Mutating an antibody Fv against a YgjP-like protein

The surface covered by this antibody Fv was a largely helical patch on a YgjP-like metallopeptidase domain-containing protein from the Parcubacteria group. Two stretches distant in sequence formed the patch, presenting aromatic rings alongside polar and charged side chains.

Target sequence: MSEIKIILKRVRRSRHLRLSIGADGSVLLTRPFWVSEKAARYFLHTKADWLKAQWQKGRASDDNYFRRGGREDYLRNKEKARALVVPRLDYFNQFYNFKFRRLSIRDQRSRWGSCSRNGGLNFNYRLVFLPPNLADYLIVHELCHLGEFNHSPAFWKLVARTIPDYENRRRLLRKL

Starting design: VH: QVQLQESGPGLVAPSQSLSITCTVSGFSLTKYAVNWVRQPPGKGLEWLGMITQRGEADYNSALKSRLSISKDNSKSQVFLKMNSLHTDDTARYYCARFKKGSMDYWGQGTTLTVSS VL: DIVLTQSPASLSASVGETVTITCRASGNIADFLAWYQQKQGKSPQLLVYYADKLADGVPSRFSGSGSGTQYSLKINSLQPDDFGSYYCQHATPNYQTFGGGTKLEIK

All structures and effects on binding described here were computed, so they are plausible estimates rather than measurements. Numbering is sequential along each chain, not by an antibody scheme. Binder residues are labelled VH or VL, and all others belong to the target.

In the starting model, CDR-H2 lay against target Pro87, Asp90, Tyr91 and Gln94, while CDR-H3 met Gln94, Phe95 and Asn97. CDR-L3 rested on Tyr91, Phe92, Phe95 and Thr162, and the other VL loops reached Lys157, Ala160 and Arg161. Each mutant was built on, and compared with, the best design so far, called the baseline.

Mutant 1. For this binder, glycine in place of VL Asn94 was predicted to help binding. The asparagine, in CDR-L3, had hydrogen-bonded to target Tyr91 through both its side chain and its backbone. Glycine kept the backbone bond. The side-chain bond was apparently dispensable, and glycine's greater freedom may have let the loop settle more comfortably. This mutant became the baseline.

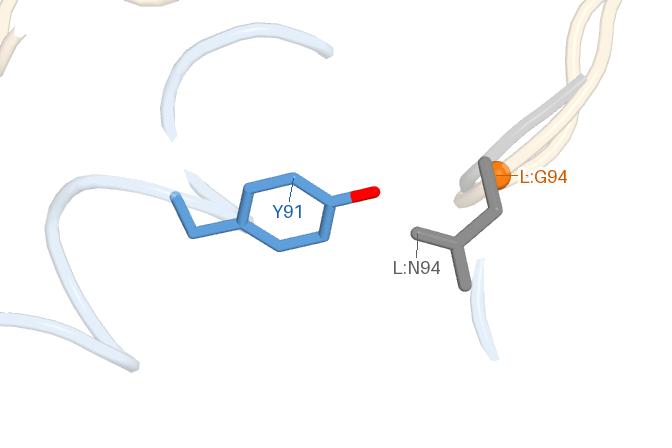
Glycine in place of VL Asn94 is shown near target Tyr91, with the old residue in gray, the new in orange and the target's in blue. In every panel, a dashed line is a polar contact in that particular model; some don't hold up in repeat predictions, and the text doesn't count them.

Mutant 2. With tyrosine in place of VH Arg54, affinity for the target was expected to fall. Both side chains lay against target Pro87 and Asp90, but the arginine's salt bridge to Asp90 gave way to a hydrogen bond. In this version of CDR-H2, the ring probably did not repay the loss of the charge pair, although contacts also shifted elsewhere. The baseline was kept.

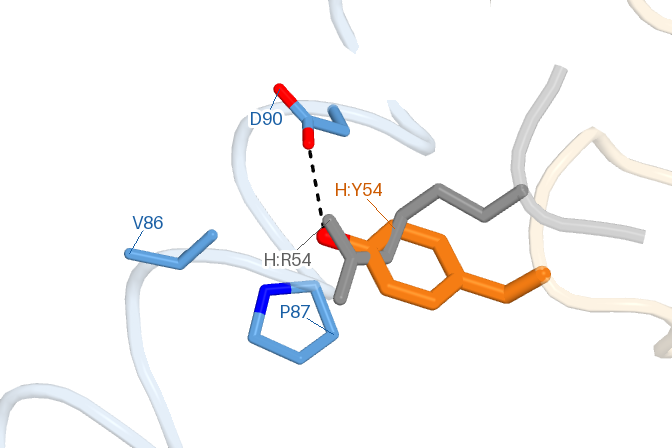
Tyrosine in place of VH Arg54 is shown with target Val86, Pro87 and Asp90.

Mutant 3. After arginine was put in place of VL Phe32, the binder showed a loss in predicted affinity relative to the baseline. The phenylalanine, in CDR-L1, had touched target Phe95 and Arg161. Arginine stayed against Arg161 and hydrogen-bonded to the backbone of Ala160, but left Phe95. VL Tyr50 also moved its hydrogen bond from Arg161 to the Phe95 backbone. Giving up nonpolar contact with Phe95 was a likely cost, and the mutation was dropped.

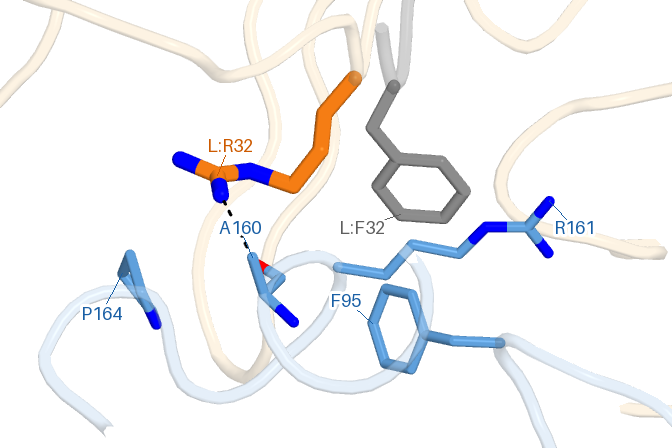
Arginine in place of VL Phe32 is shown with target Phe95, Ala160, Arg161 and Pro164.

Mutant 4. As a variant of the baseline, the design with aspartate in place of VH Gly55 was modelled as an about equally effective binder. Neither residue made lasting contact with the target from this CDR-H2 position, so the added charge presumably had nothing to engage. The glycine stayed.

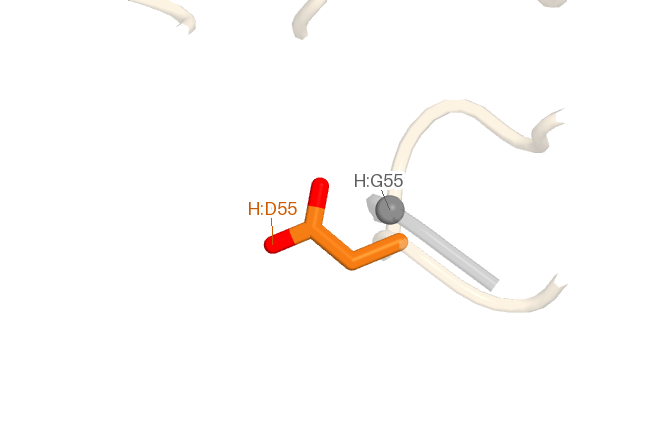
Aspartate in place of VH Gly55 is shown, with no target residue near enough to draw.

Mutant 5. The affinity prediction for lysine in place of VH Gln53, together with glutamate in place of VH Asp58, was no real departure from the baseline. Like the glutamine, the lysine touched and hydrogen-bonded to target Gln94, and it added a salt bridge to Asp90. Glutamate preserved the aspartate's hydrogen bond and packing with Tyr91. A surface salt bridge often gains little because both partners must shed water, which may have applied here. Neither mutation was retained.

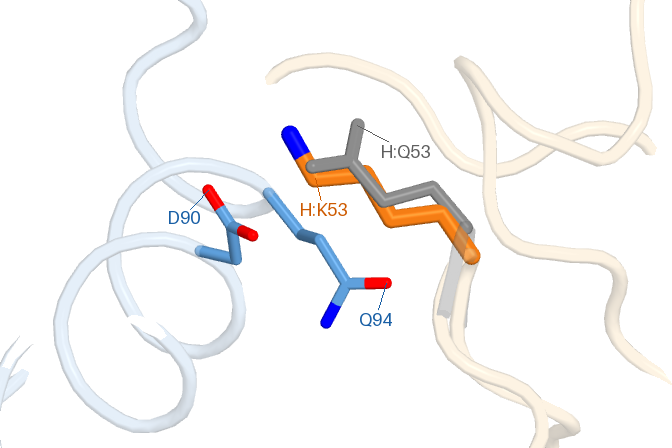
Lysine in place of VH Gln53 is shown with target Asp90 and Gln94.

Mutant 6. With tryptophan in place of VL Phe32, binding was tentatively predicted to be reduced. The larger ring touched target Leu158 and Arg161 and hydrogen-bonded to the backbone of Lys157, but it did not keep the contact with Phe95. VL Tyr50 also lost its hold on Arg161. As with arginine at this position, new contacts seemed a poor exchange for those given up. The baseline stood.

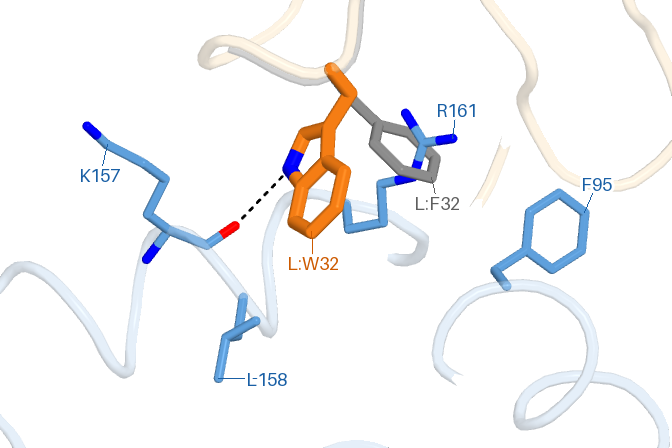
Tryptophan in place of VL Phe32 is shown with target Phe95, Lys157, Leu158 and Arg161.

Mutant 7. For this binder, arginine in place of VH Glu56 plus threonine in place of VL Pro93 was predicted to hinder binding severely. The glutamate had only grazed target Tyr91. Arginine pressed against that ring but brought its positive charge close to target Arg88. Threonine kept the proline's contacts with Tyr91, Phe92, Phe95 and Thr162, while VH Asp58 lost its packing against Tyr91. Charge repulsion, a less rigid CDR-L3 or both could have been responsible. Both mutations were discarded.

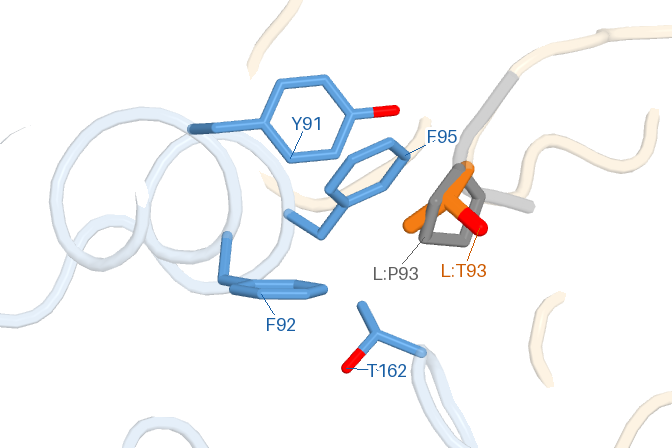
Threonine in place of VL Pro93 is shown with target Tyr91, Phe92, Phe95 and Thr162.

Mutant 8. When the binder carried leucine in place of VH Asp58, its affinity was expected to fall steeply. The aspartate had rested against target Tyr91 and hydrogen-bonded to it. The mutant could not be placed reliably on the target, so its contacts were unknown. Leucine's side chain cannot form hydrogen bonds, whereas the glutamate tolerated in mutant 5 could, suggesting that Tyr91 needed a polar partner here. The aspartate was kept.

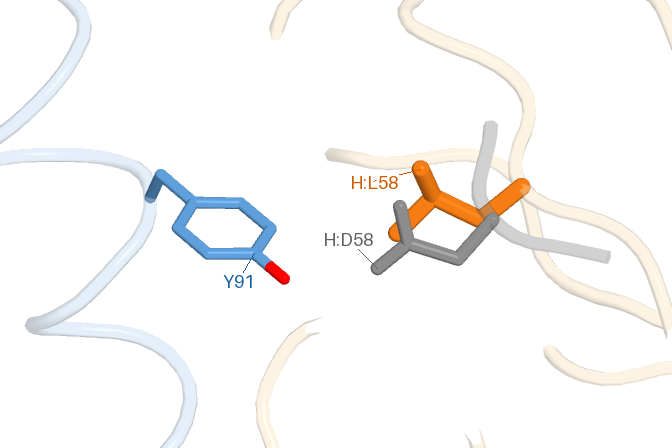
Leucine in place of VH Asp58 is shown with target Tyr91.

Mutant 9. After receiving lysine in place of VH Arg54 and leucine in place of VL Pro93, the binder showed a large loss in computed affinity relative to the baseline. The arginine had paired with target Asp90, and the proline had nestled against the target's aromatic rings. No trustworthy arrangement of the new complex emerged. Since mutant 7 also lacked this proline, suspicion fell on its removal, though neither mutant tested that alone. The baseline was unchanged.

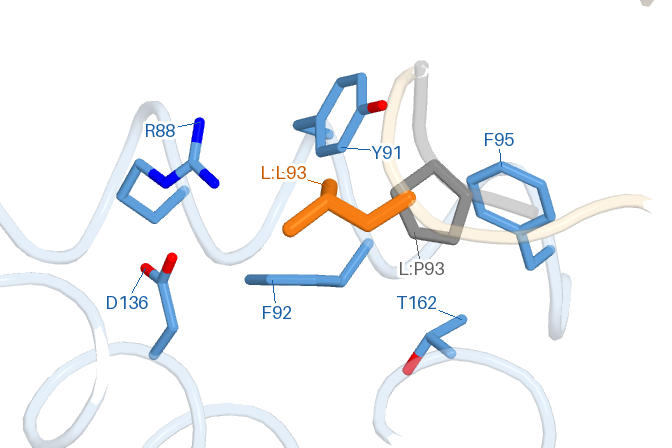
Leucine in place of VL Pro93 is shown with target residues including Tyr91, Phe92, Phe95 and Thr162.

Mutant 10. The variant with alanine in place of VH Thr52 and methionine in place of VL Phe32 was modelled as a stronger binder than the baseline. Alanine, in CDR-H2, kept the threonine's contact with target Tyr91 but gave up Gln94. Methionine, flexible and nonpolar, held both Phe95 and Arg161, as arginine and tryptophan had not. Elsewhere, VH Lys100 traded its hydrogen bond to Asn97 for a backbone-to-backbone bond with Gln94, and VL Tyr50 bonded to the Phe95 backbone. Slimmer side chains may have allowed a closer fit, but neither could be credited alone. Both entered the baseline.

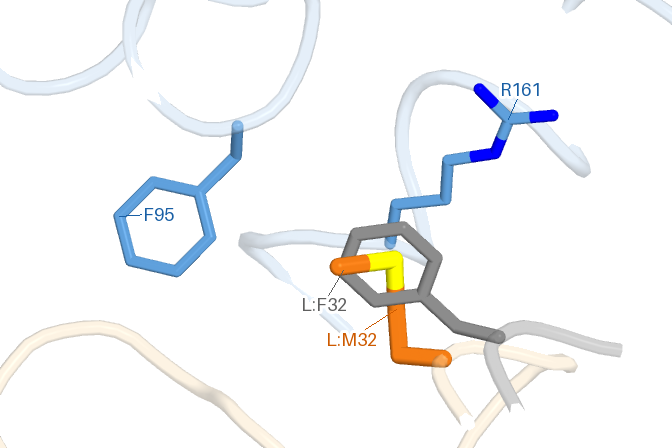
Methionine in place of VL Phe32 is shown with target Phe95 and Arg161.

Mutant 11. The affinity prediction for proline in place of VH Gln53, together with tyrosine in place of VH Arg54, was an improvement over the baseline. Proline lost the glutamine's backbone hydrogen bond to target Gln94 but lay against both Asp90 and Gln94. Tyrosine gave up the salt bridge, stayed on Pro87 and Asp90, and reached Val86. In CDR-H1, the backbones of VH Lys31 and VH Ala33 gained hydrogen bonds to Gln94. The same tyrosine had been unfavorable in mutant 2, so context evidently mattered. Proline may have shaped the loop to suit the ring, although the mutations from mutant 10 were also present. This pair was carried forward.

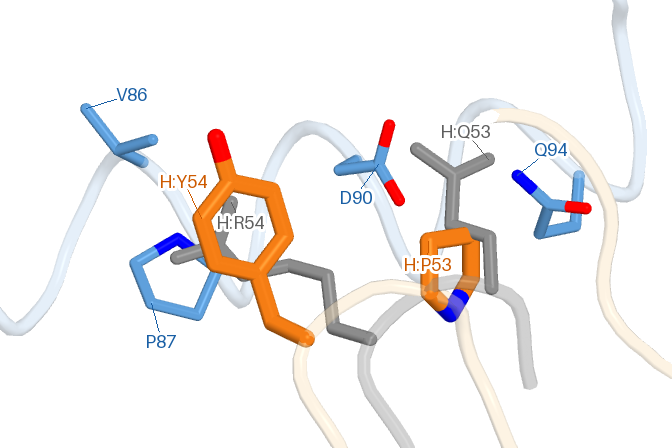
Proline in place of VH Gln53 and tyrosine in place of VH Arg54 are shown with target Val86, Pro87, Asp90 and Gln94.

Mutant 12. With tyrosine in place of VL Ala30 and proline in place of VL Ala91, binding was tentatively predicted to be about unchanged. The tyrosine extended a CDR-L1 contact with target Ala160 to Arg161 and Pro164, and the proline firmed up a glancing CDR-L3 contact with Phe95. However, VH Glu56 lost its packing against Tyr91, and VL Tyr50 its hydrogen bond to Arg161. Gains and losses may have cancelled, and neither mutation was kept.

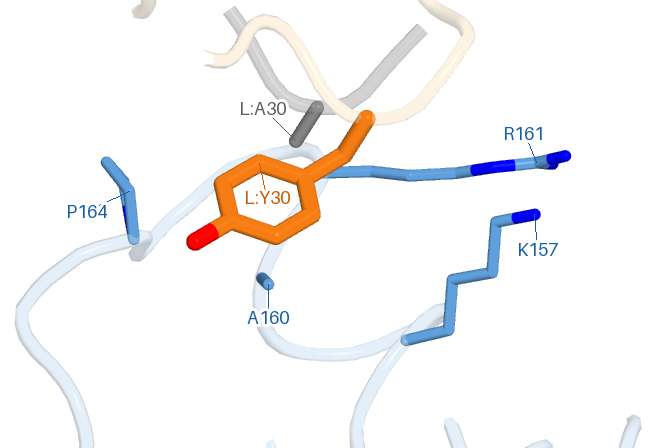
Tyrosine in place of VL Ala30 is shown with target Lys157, Ala160, Arg161 and Pro164.

Mutant 13. For this binder, lysine in place of VH Tyr32 plus glutamate in place of VH Asp58 was predicted to be roughly binding-neutral. The tyrosine, in CDR-H1, had only brushed target Gln94, whereas lysine hydrogen-bonded to Asn97. Glutamate again reproduced the aspartate's contacts with Tyr91, though VH Glu56 slipped off that ring. Either acid appeared able to partner Tyr91, and the baseline remained as it was.

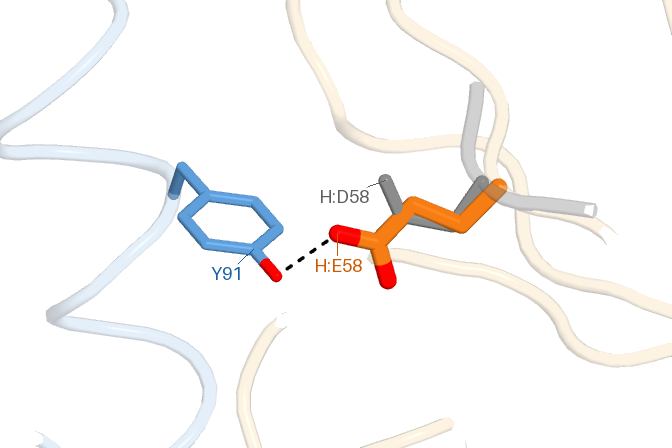
Glutamate in place of VH Asp58 is shown with target Tyr91.

Mutant 14. With glutamine in place of VH Pro53 and tyrosine in place of VH Glu56, affinity was expected to fall. Glutamine kept the proline's contacts and added a hydrogen bond to the backbone of target Asp90. Its neighbor, VH Tyr54, left Val86 and hydrogen-bonded to Asp90, resembling its arrangement in mutant 2. The new tyrosine scarcely reached Tyr91 and forfeited the salt bridge that the glutamate had by then formed with Arg88. Either change could have explained the decline, and both were rejected.

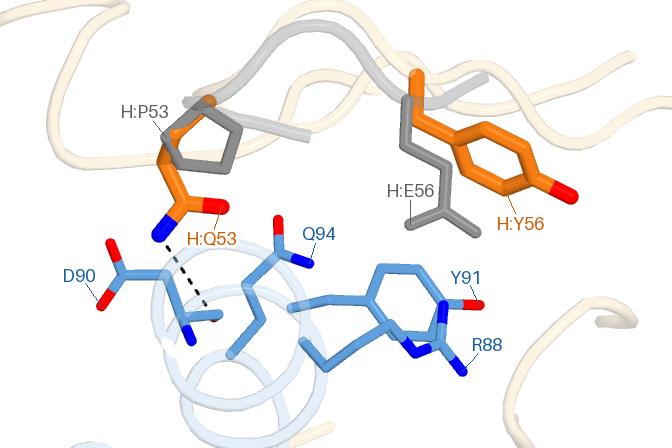
Glutamine in place of VH Pro53 and tyrosine in place of VH Glu56 are shown with target Arg88, Asp90, Tyr91 and Gln94.

The best design overall was mutant 11, which carried VH Ala52, VH Pro53, VH Tyr54, VL Met32 and VL Gly94. It was predicted to bind far better than the starting design, and its interface was modelled with confidence.

Final design: VH: QVQLQESGPGLVAPSQSLSITCTVSGFSLTKYAVNWVRQPPGKGLEWLGMIAPYGEADYNSALKSRLSISKDNSKSQVFLKMNSLHTDDTARYYCARFKKGSMDYWGQGTTLTVSS VL: DIVLTQSPASLSASVGETVTITCRASGNIADMLAWYQQKQGKSPQLLVYYADKLADGVPSRFSGSGSGTQYSLKINSLQPDDFGSYYCQHATPGYQTFGGGTKLEIK

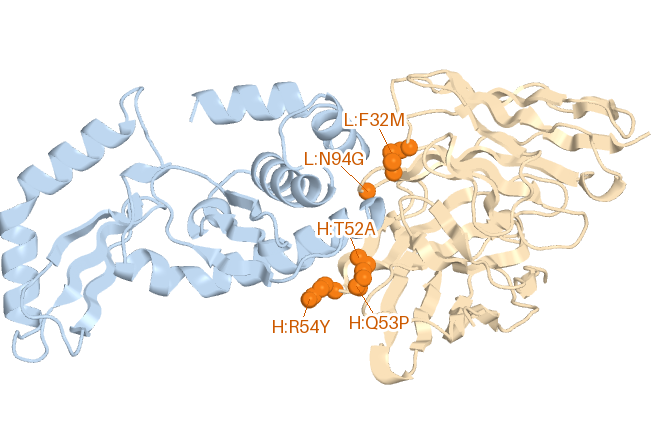
The whole final complex is shown with the target in pale blue, the binder in pale orange and the side chains that differ from the start as orange spheres.

The predictions favored an interface centered on target Tyr91, Gln94 and Phe95. Tyr91 was best served by an acidic hydrogen-bond partner at VH position 58 and by the backbone of VL Gly94. Proline at VL position 93 covered the aromatic cluster, while VH Phe98 lay against Gln94 and Phe95, and backbone groups of CDR-H1 and CDR-H3 bonded to Gln94. VL position 32 suited a moderately sized nonpolar side chain that touched both Phe95 and Arg161. In CDR-H2, the favored combination was a small VH Ala52, VH Pro53 beside a VH Tyr54 that reached Val86, and an acidic VH Glu56 facing Arg88.

The predictions argued against leucine at VH position 58 and against arginine or tryptophan at VL position 32. Less certainly, because those mutations came in pairs, they also discouraged replacing VL Pro93 or putting a positive charge near target Arg88. Extra contacts at the rim brought no clear predicted gain, so preserving the central ones took priority.